# Editing a minibinder against Weissella shikimate kinase

The target is shikimate kinase from Weissella.

Target sequence: MKTAVLIGFMGAGKTTVGHELAELLGLPLIDTDKEIIRRTGQTPGEIFATAGEASFRELEYTVLRDVIHKGGVIATGGGIVETPGNIQLLSEAGVPVYYLSGSFGQTLERLADDDTRPILRTKTLLEVAALWRSRLPKYDAAATTTVQTDGKTPRDIARLIQIAFEG

Starting binder: DILEILKIIFEKLDEKELRELIKAVVKALDRADERGDEEMERFLLQVFQLLFEAYSEAKRRRR

Modelled complex:
Amino acid sequence: MKTAVLIGFMGAGKTTVGHELAELLGLPLIDTDKEIIRRTGQTPGEIFATAGEASFRELEYTVLRDVIHKGGVIATGGGIVETPGNIQLLSEAGVPVYYLSGSFGQTLERLADDDTRPILRTKTLLEVAALWRSRLPKYDAAATTTVQTDGKTPRDIARLIQIAFEG
Amino acid sequence: DILEILKIIFEKLDEKELRELIKAVVKALDRADERGDEEMERFLLQVFQLLFEAYSEAKRRRR
Repeated sequence: MKTAVLIGFMGAGKTTVGHELAELLGLPLIDTDKEIIRRTGQTPGEIFATAGEASFRELEYTVLRDVIHKGGVIATGGGIVETPGNIQLLSEAGVPVYYLSGSFGQTLERLADDDTRPILRTKTLLEVAALWRSRLPKYDAAATTTVQTDGKTPRDIARLIQIAFEG
Repeated sequence: DILEILKIIFEKLDEKELRELIKAVVKALDRADERGDEEMERFLLQVFQLLFEAYSEAKRRRR
């Protein structure tokens, strides 16, 4: 069974594009954050609060390692590239890794519309901008293909990835 | 203080008007980033913060 991995900053549309892509390819969707919830009974935010970021990153690595070769569309968390071991797993897996790359402005626009992501309520915009910029080279290091998302719907993005994946 | 004037204006706008302004401001932010205009970028981030706060409040009032 074939595998496609989606990476990108929060608000890049990984889950929504992942759902559309999985449908187009006839593959299951695996969301690494949902898998962490399934295994622990806790959300990422709860794990950060109770056990700390390092504990969350260890779980994230373990989940990615476990699912990377299962087949399907894998939607990852925005911080998955913060762990060098994850970047190495993605690089060495021999599966396509699609970076959903958008401008900071369009990222902010998507975050403003997304009531499920509280980052704009917990960080200043300068902190979000700094985080976004710090992750750009990490996504570049992990990706096999960069997909420009600006001005495109999740379905448009999924169809572009489908063409690249099947080509 | 231009930011205080903008805050007052944004608080009087409805959800649709605020969403259109967010769209315009993020386009301007991307242009400032492309030009390397750091001063304009900082200003536009401040404007976006005020818009986001007003937009979030307007969405709550629809319930």

Every structure and binding outcome here comes from computation, not from experimental measurement.

## Helix 2 near target Ser103

Problem: The starting binder is the first incumbent, the design each step is compared with. What does D30A do to it?

Solution: D30A is predicted to diminish binding sharply. Binder Asp30 hydrogen-bonds to target Ser103 and the backbone of Gly105. Alanine's side chain can do neither, and the variant cannot be placed reliably on the target. The incumbent stays.

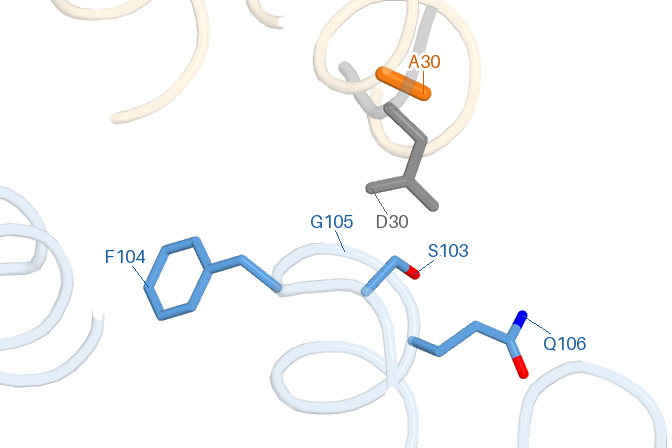
D30A beside target Ser103 and Gly105, with the old side chain gray, the new one orange and target residues blue. Here and below, any dashes link polar atoms that lie close in one sampled model; the discussion ignores those that don't recur across predictions.

Problem: How does D30T fare at the same position?

Solution: This too is expected to be a much weaker binder, with no dependable pose. Threonine can hydrogen-bond, but its short, neutral side chain apparently cannot stand in for a carboxylate beside target Ser103 and Gly105. Asp30 is kept.

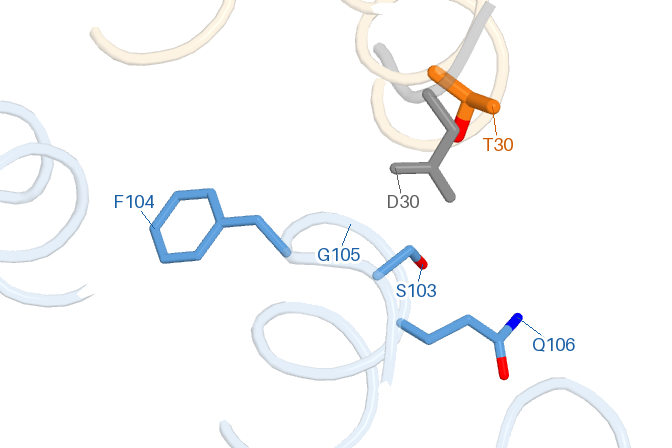
D30T near target Ser103, Phe104, Gly105 and Gln106.

## Across the two contact helices

Problem: What follows from D33S/F48M/Q49F/F52M?

Solution: The set is predicted to diminish binding and is dropped. In the incumbent, Asp33 forms a salt bridge with target Arg133, while Phe48, Gln49 and Phe52 together cover target Leu108, Ala112, Leu120 and Leu125. The variant's placement is uncertain. Losing the charge or reshaping the hydrophobic face could be responsible, but no edit can be singled out.

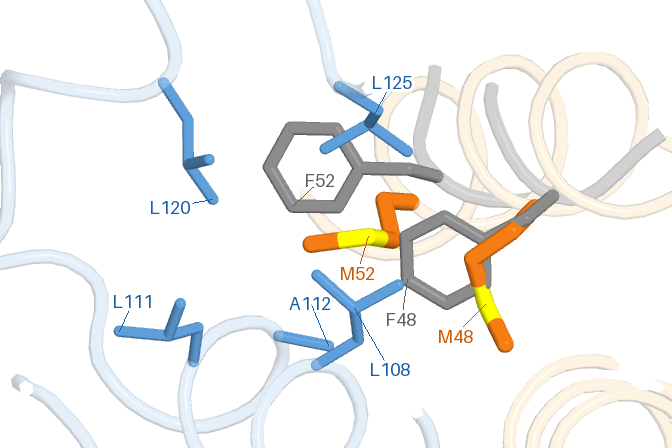
F48M and F52M with target Leu108, Ala112, Leu120 and Leu125.

Problem: What is the effect of K23N in helix 2?

Solution: A weaker binder is expected, so Lys23 remains. It only grazes target Glu109, yet the asparagine variant finds no reliable pose. The contacts explain little, though a positive charge near that glutamate may help at a distance.

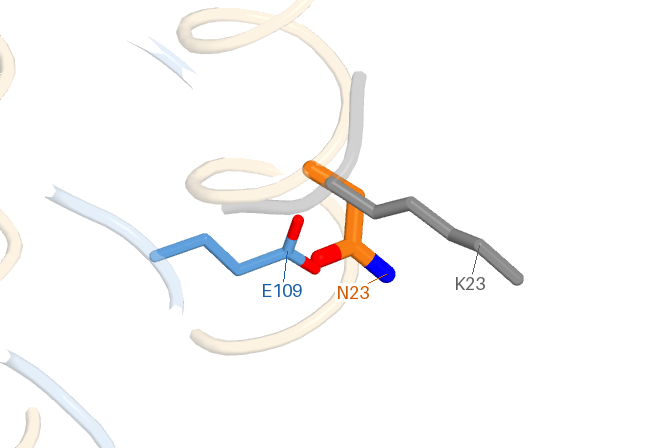
K23N beside target Glu109.

Problem: And R19N, one helical turn earlier?

Solution: R19N is predicted to diminish binding greatly and is discarded. Binder Arg19 lies against target Glu109 and Asp113, forming salt bridges with both. Asparagine lacks the reach and charge for that, which probably explains why the modelled complex becomes uncertain.

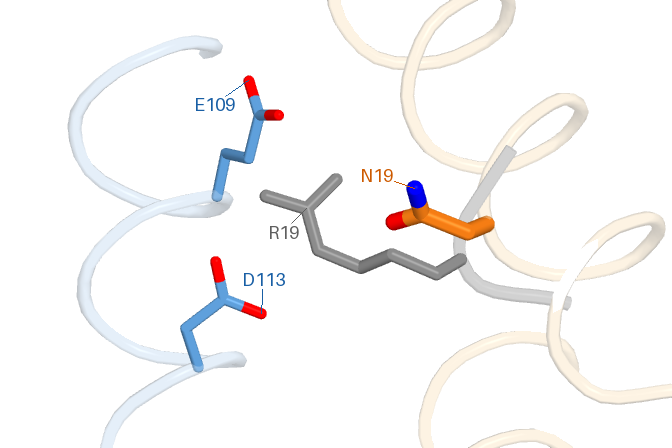
R19N facing target Glu109 and Asp113.

## The target's leucine-rich surface

Problem: What happens with L45M in helix 3?

Solution: L45M is predicted to boost binding and becomes the incumbent. Binder Leu45 rested on target Leu125, whereas methionine also reaches Leu126. Nearby, binder Phe48 gains contact with target Leu120, and Phe52 with Arg121. A longer, flexible nonpolar chain seems to fit this surface more fully.

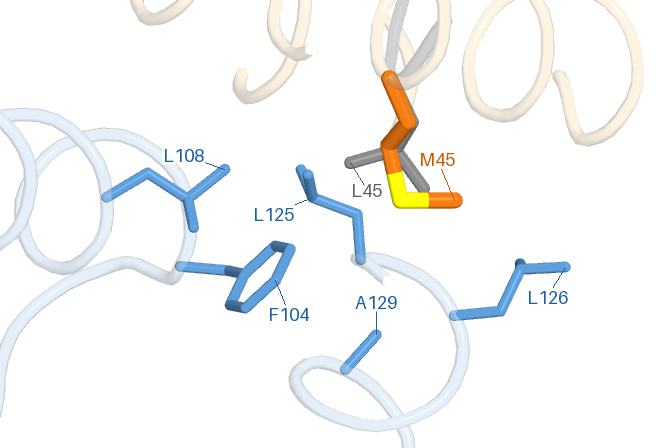
L45M among target Phe104, Leu108, Leu125, Leu126 and Ala129.

Problem: With Met45 in place, how does F52R fare?

Solution: The variant is expected to be a far weaker binder and is set aside. Binder Phe52 sits against target Ala112, Leu120 and Arg121, and with arginine no trustworthy pose emerges. With these binder neighbours, a flexible, charged chain apparently cannot replace the ring.

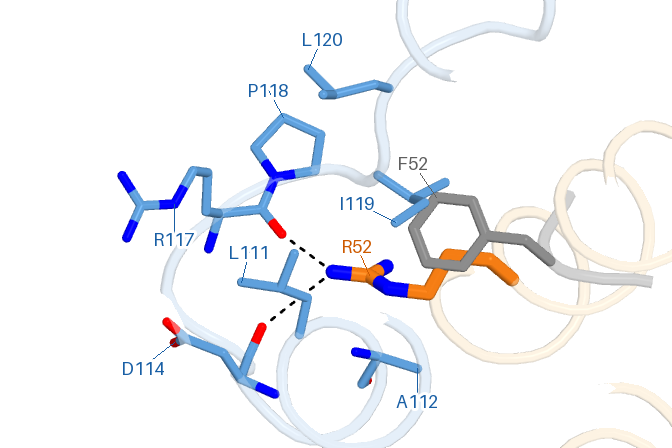
F52R near target Leu111, Ala112 and Leu120.

Problem: What does L29V do in helix 2?

Solution: It is predicted to diminish binding, and Leu29 stays. The leucine leans on target Phe104, which the shorter valine scarcely reaches. Binder Met45 picks up contact with that ring, but seemingly not enough to compensate.

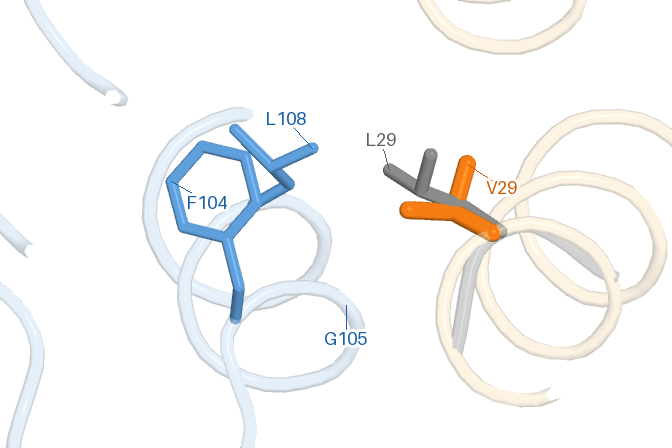
L29V beside target Phe104, Gly105 and Leu108.

Problem: What comes of E41F/F48Y/F52R/S56V, all in helix 3?

Solution: This combination is expected to be a stronger binder, and all its edits enter the incumbent. Binder Glu41 only skimmed target Arg133, while Phe41 lies against Phe104, Ala129 and Arg133. Tyr48 keeps target Leu108 and Leu125, gives up Leu120, and adds hydrogen bonds to the backbone of Leu108 and Ala112. Arg52 retains target Ala112 and Leu120 and hydrogen-bonds to the Leu111 backbone. Val56 meets target Asp115, where serine merely brushed Arg121.

Elsewhere, binder Glu38 gains a salt bridge with target Arg133, while Leu29 leaves target Phe104 and Tyr55 loses its hydrogen bond to Asp113. The credit belongs to the set. Since F52R alone was unfavorable, its effect appears to depend on the accompanying edits.

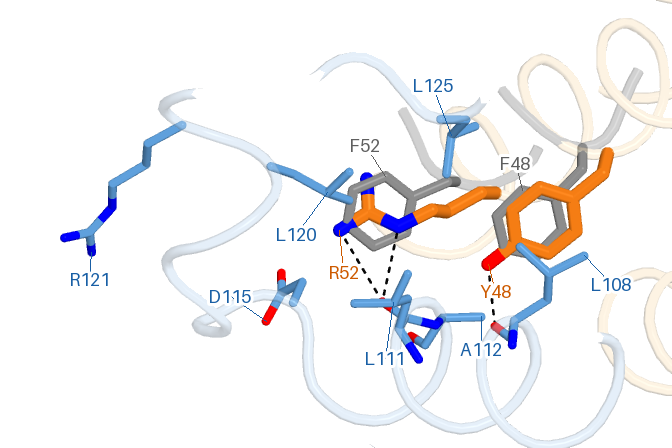
F48Y and F52R with target Leu108, Leu111, Ala112, Leu120 and Leu125.

## From target Glu109 to Arg133

Problem: How does the incumbent respond to R19Q/D33Q/Y48Q/K59R?

Solution: These edits are predicted to diminish binding severely, and none is kept. They remove the charges pairing binder Arg19 with target Glu109 and Asp113, and binder Asp33 with target Arg133. They also replace Tyr48 and Lys59, both hydrogen-bonded to the target's backbone. With no convincing pose, blame cannot be apportioned.

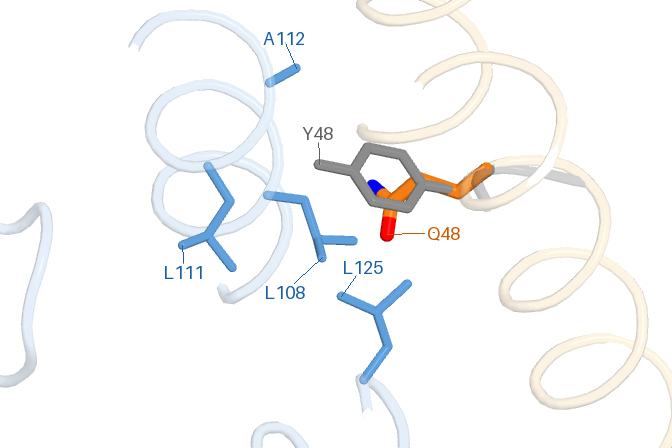
Y48Q overlaid on the incumbent's pose, with target Leu108, Leu111, Ala112 and Leu125.

Problem: What does the extra carbon of V26I do?

Solution: A much weaker binder is expected, so Val26 stays. Isoleucine touches the same target residues, Gly105, Leu108 and Glu109, but the binder shifts. Its Arg19 loses the salt bridges, and its Tyr48 loses the hydrogen bond to target Leu108. The space over Gly105 is probably too tight for added bulk.

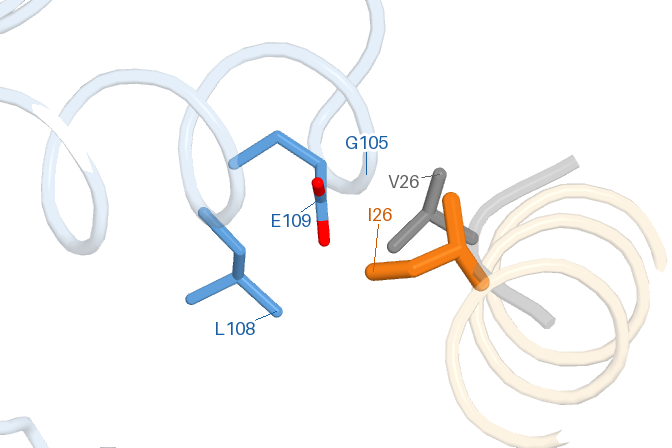
V26I against target Gly105, Leu108 and Glu109.

Problem: What about F41H, an exchange of rings?

Solution: F41H is predicted to diminish binding steeply and is rejected. Binder Phe41 covers target Phe104, Ala129 and Arg133, whereas the histidine variant has no dependable placement. A smaller, more polar ring likely suits this largely hydrophobic site poorly.

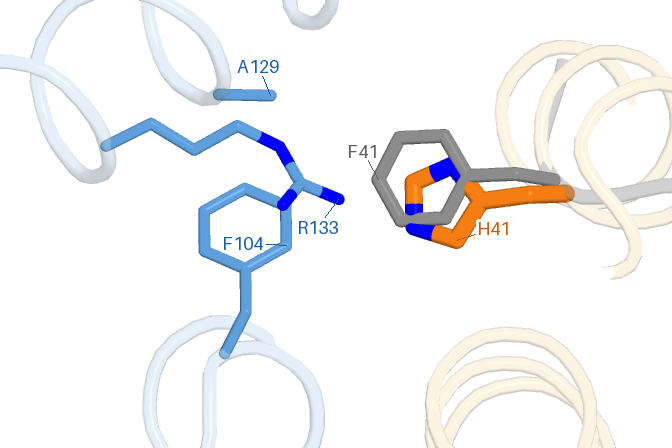
F41H with target Phe104, Ala129 and Arg133.

Problem: How does Y48F, a return to the starting residue, fare?

Solution: It is expected to be a far weaker binder, and Tyr48 is retained. Phenylalanine contacts target Leu108, Ala112 and Leu125 but cannot hydrogen-bond to the backbone. Binder Arg52 also loses its packing against target Leu111, and new polar contacts from Tyr55 and Lys59 do not make up the difference. Only the hydroxyl was removed, so it appears important in this design.

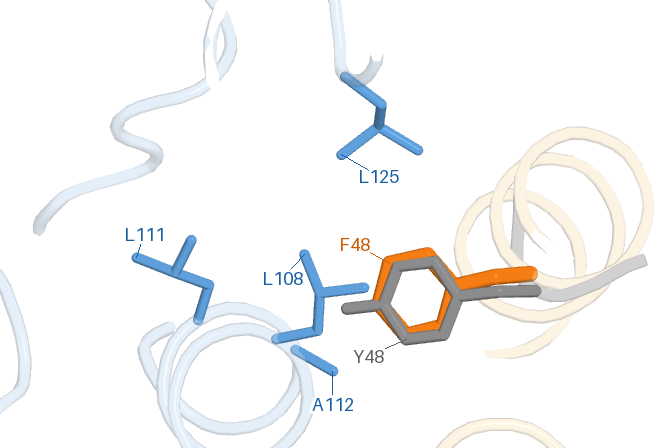
Y48F beside target Leu108, Leu111, Ala112 and Leu125.

## Around target Leu108 and Ala112

Problem: What does L29V do in the present incumbent?

Solution: Here it is predicted to boost binding and is carried forward. Binder Leu29 now only brushes target Leu108, while valine settles against it. Earlier, this edit cost a contact with target Phe104. Binder Phe41 has since covered that ring, which may leave the compact valine free to help.

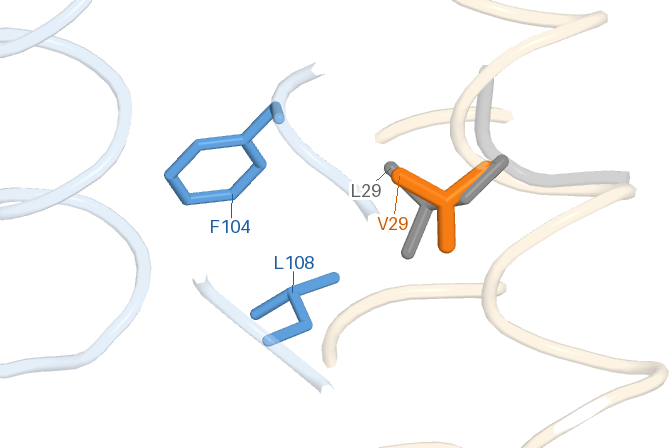
L29V near target Phe104 and Leu108.

Problem: What results from R19T/R42Y/R52K/Y55F?

Solution: The variant is expected to be a much weaker binder and is dropped. Binder Tyr42 gains target Ala129, Ala130 and Arg133, where arginine only skimmed Leu126. However, Thr19 forfeits the salt bridges, Lys52 loses the bond to target Leu111 and hardly reaches Ala112, and Phe55 makes no lasting contact. Gains at one end of the interface seem outweighed by losses at the other, though no edit is isolated.

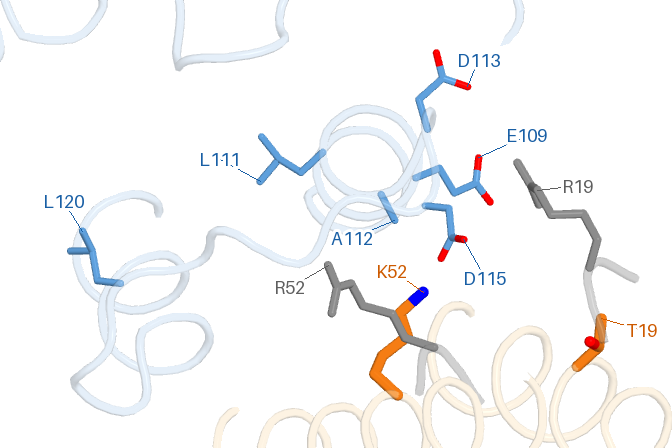
R19T and R52K with target Glu109, Leu111, Ala112, Asp113 and Leu120.

Problem: What is the effect of Y48L?

Solution: Y48L is predicted to diminish binding heavily, leaving the incumbent unchanged. Leucine keeps target Leu108 and Leu125 but loses Ala112 and the backbone hydrogen bonds. Binder Arg19 also parts from target Glu109, while Gln49 and Lys59 gain contacts. As with Y48F, hydrophobic contact alone seems insufficient.

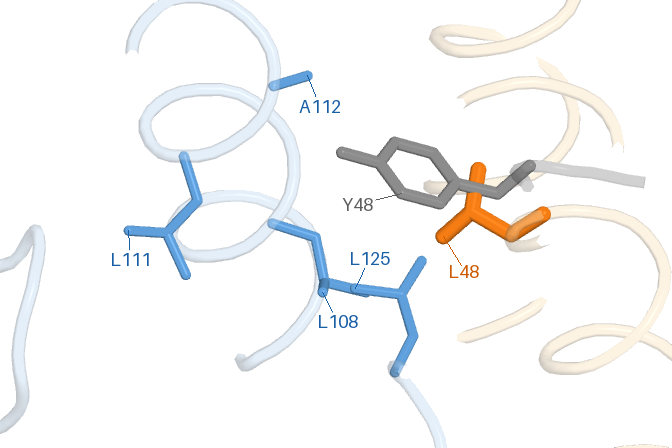
Y48L among target Leu108, Leu111, Ala112 and Leu125.

Problem: How does I22T fare in helix 2?

Solution: A weaker binder is expected, so Ile22 stays. Isoleucine rests on target Ala112, which the smaller, polar threonine only grazes. Binder Arg19 loses its salt bridge with target Glu109 as well, suggesting that Ile22 helps seat this end of the helix.

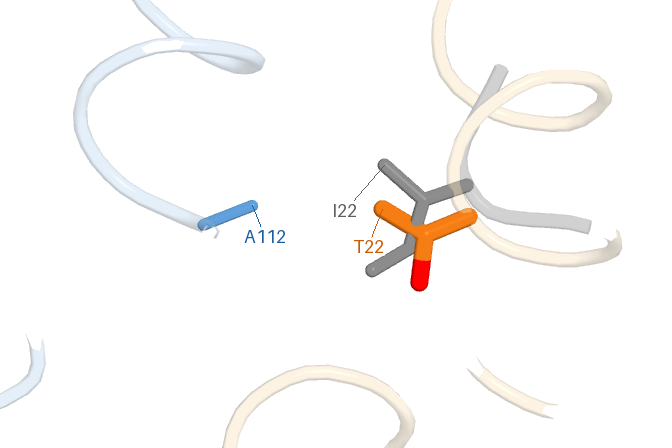
I22T beside target Ala112.

Problem: What does V26N do?

Solution: It is predicted to diminish binding, and Val26 is kept. Asparagine still meets target Gly105 and Leu108 and adds a hydrogen bond to Glu109. However, binder Met45 loses target Leu108 and Leu125, and Tyr55 loses Ala112. As with isoleucine, departing from valine's shape seems to disturb the wider fit.

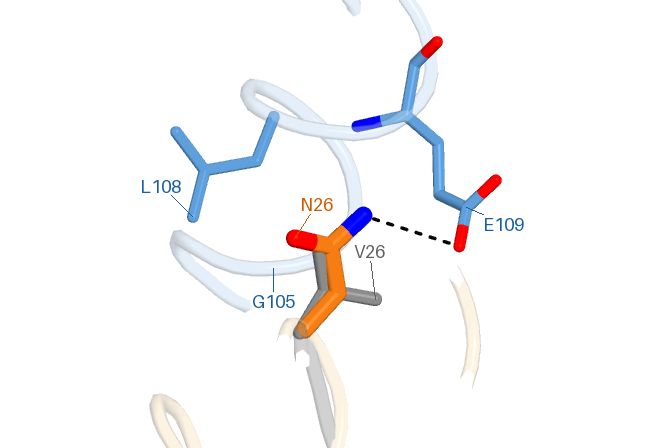
V26N against target Gly105, Leu108 and Glu109.

## What this target wants from a binder

The best design overall carries L29V/E41F/L45M/F48Y/F52R/S56V. It is expected to be a far stronger binder than the start, and its interface is modelled with confidence.

Final binder: DILEILKIIFEKLDEKELRELIKAVVKAVDRADERGDEEMFRFLMQVYQLLREAYVEAKRRRR

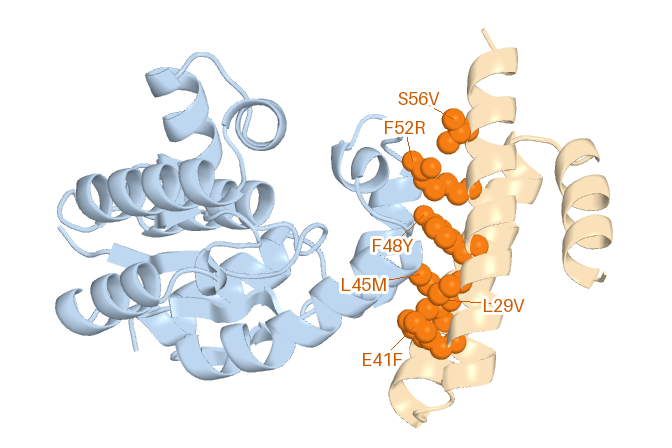
The final complex, with the target pale blue, the binder pale orange and side chains that differ from the start as orange spheres.

The predictions favor a closely fitted hydrophobic center. That means binder Phe41 over target Phe104 and Ala129, flexible Met45 reaching Leu125 and Leu126, Ile22 on Ala112, and compact Val26 over Gly105. Valine at binder position 29 is favored only alongside the remodelled helix 3.

They also favor precisely placed polar groups. Binder Asp30 hydrogen-bonds to target Ser103 and Gly105, despite the like charge of nearby Asp150, and Tyr48 bonds to the backbone of Leu108 and Ala112. Arg52 reaches the target's Leu111 backbone but is supported only with its companion edits. At the ends, binder Arg19 complements target Glu109 and Asp113, while Asp33 and Glu38 face target Arg133.

The changes to avoid, according to the predictions, are replacing binder Asp30, removing the charge at 19 or 23, dropping the hydroxyl at 48, enlarging 26, and putting more polar side chains at 22, 26 or 41.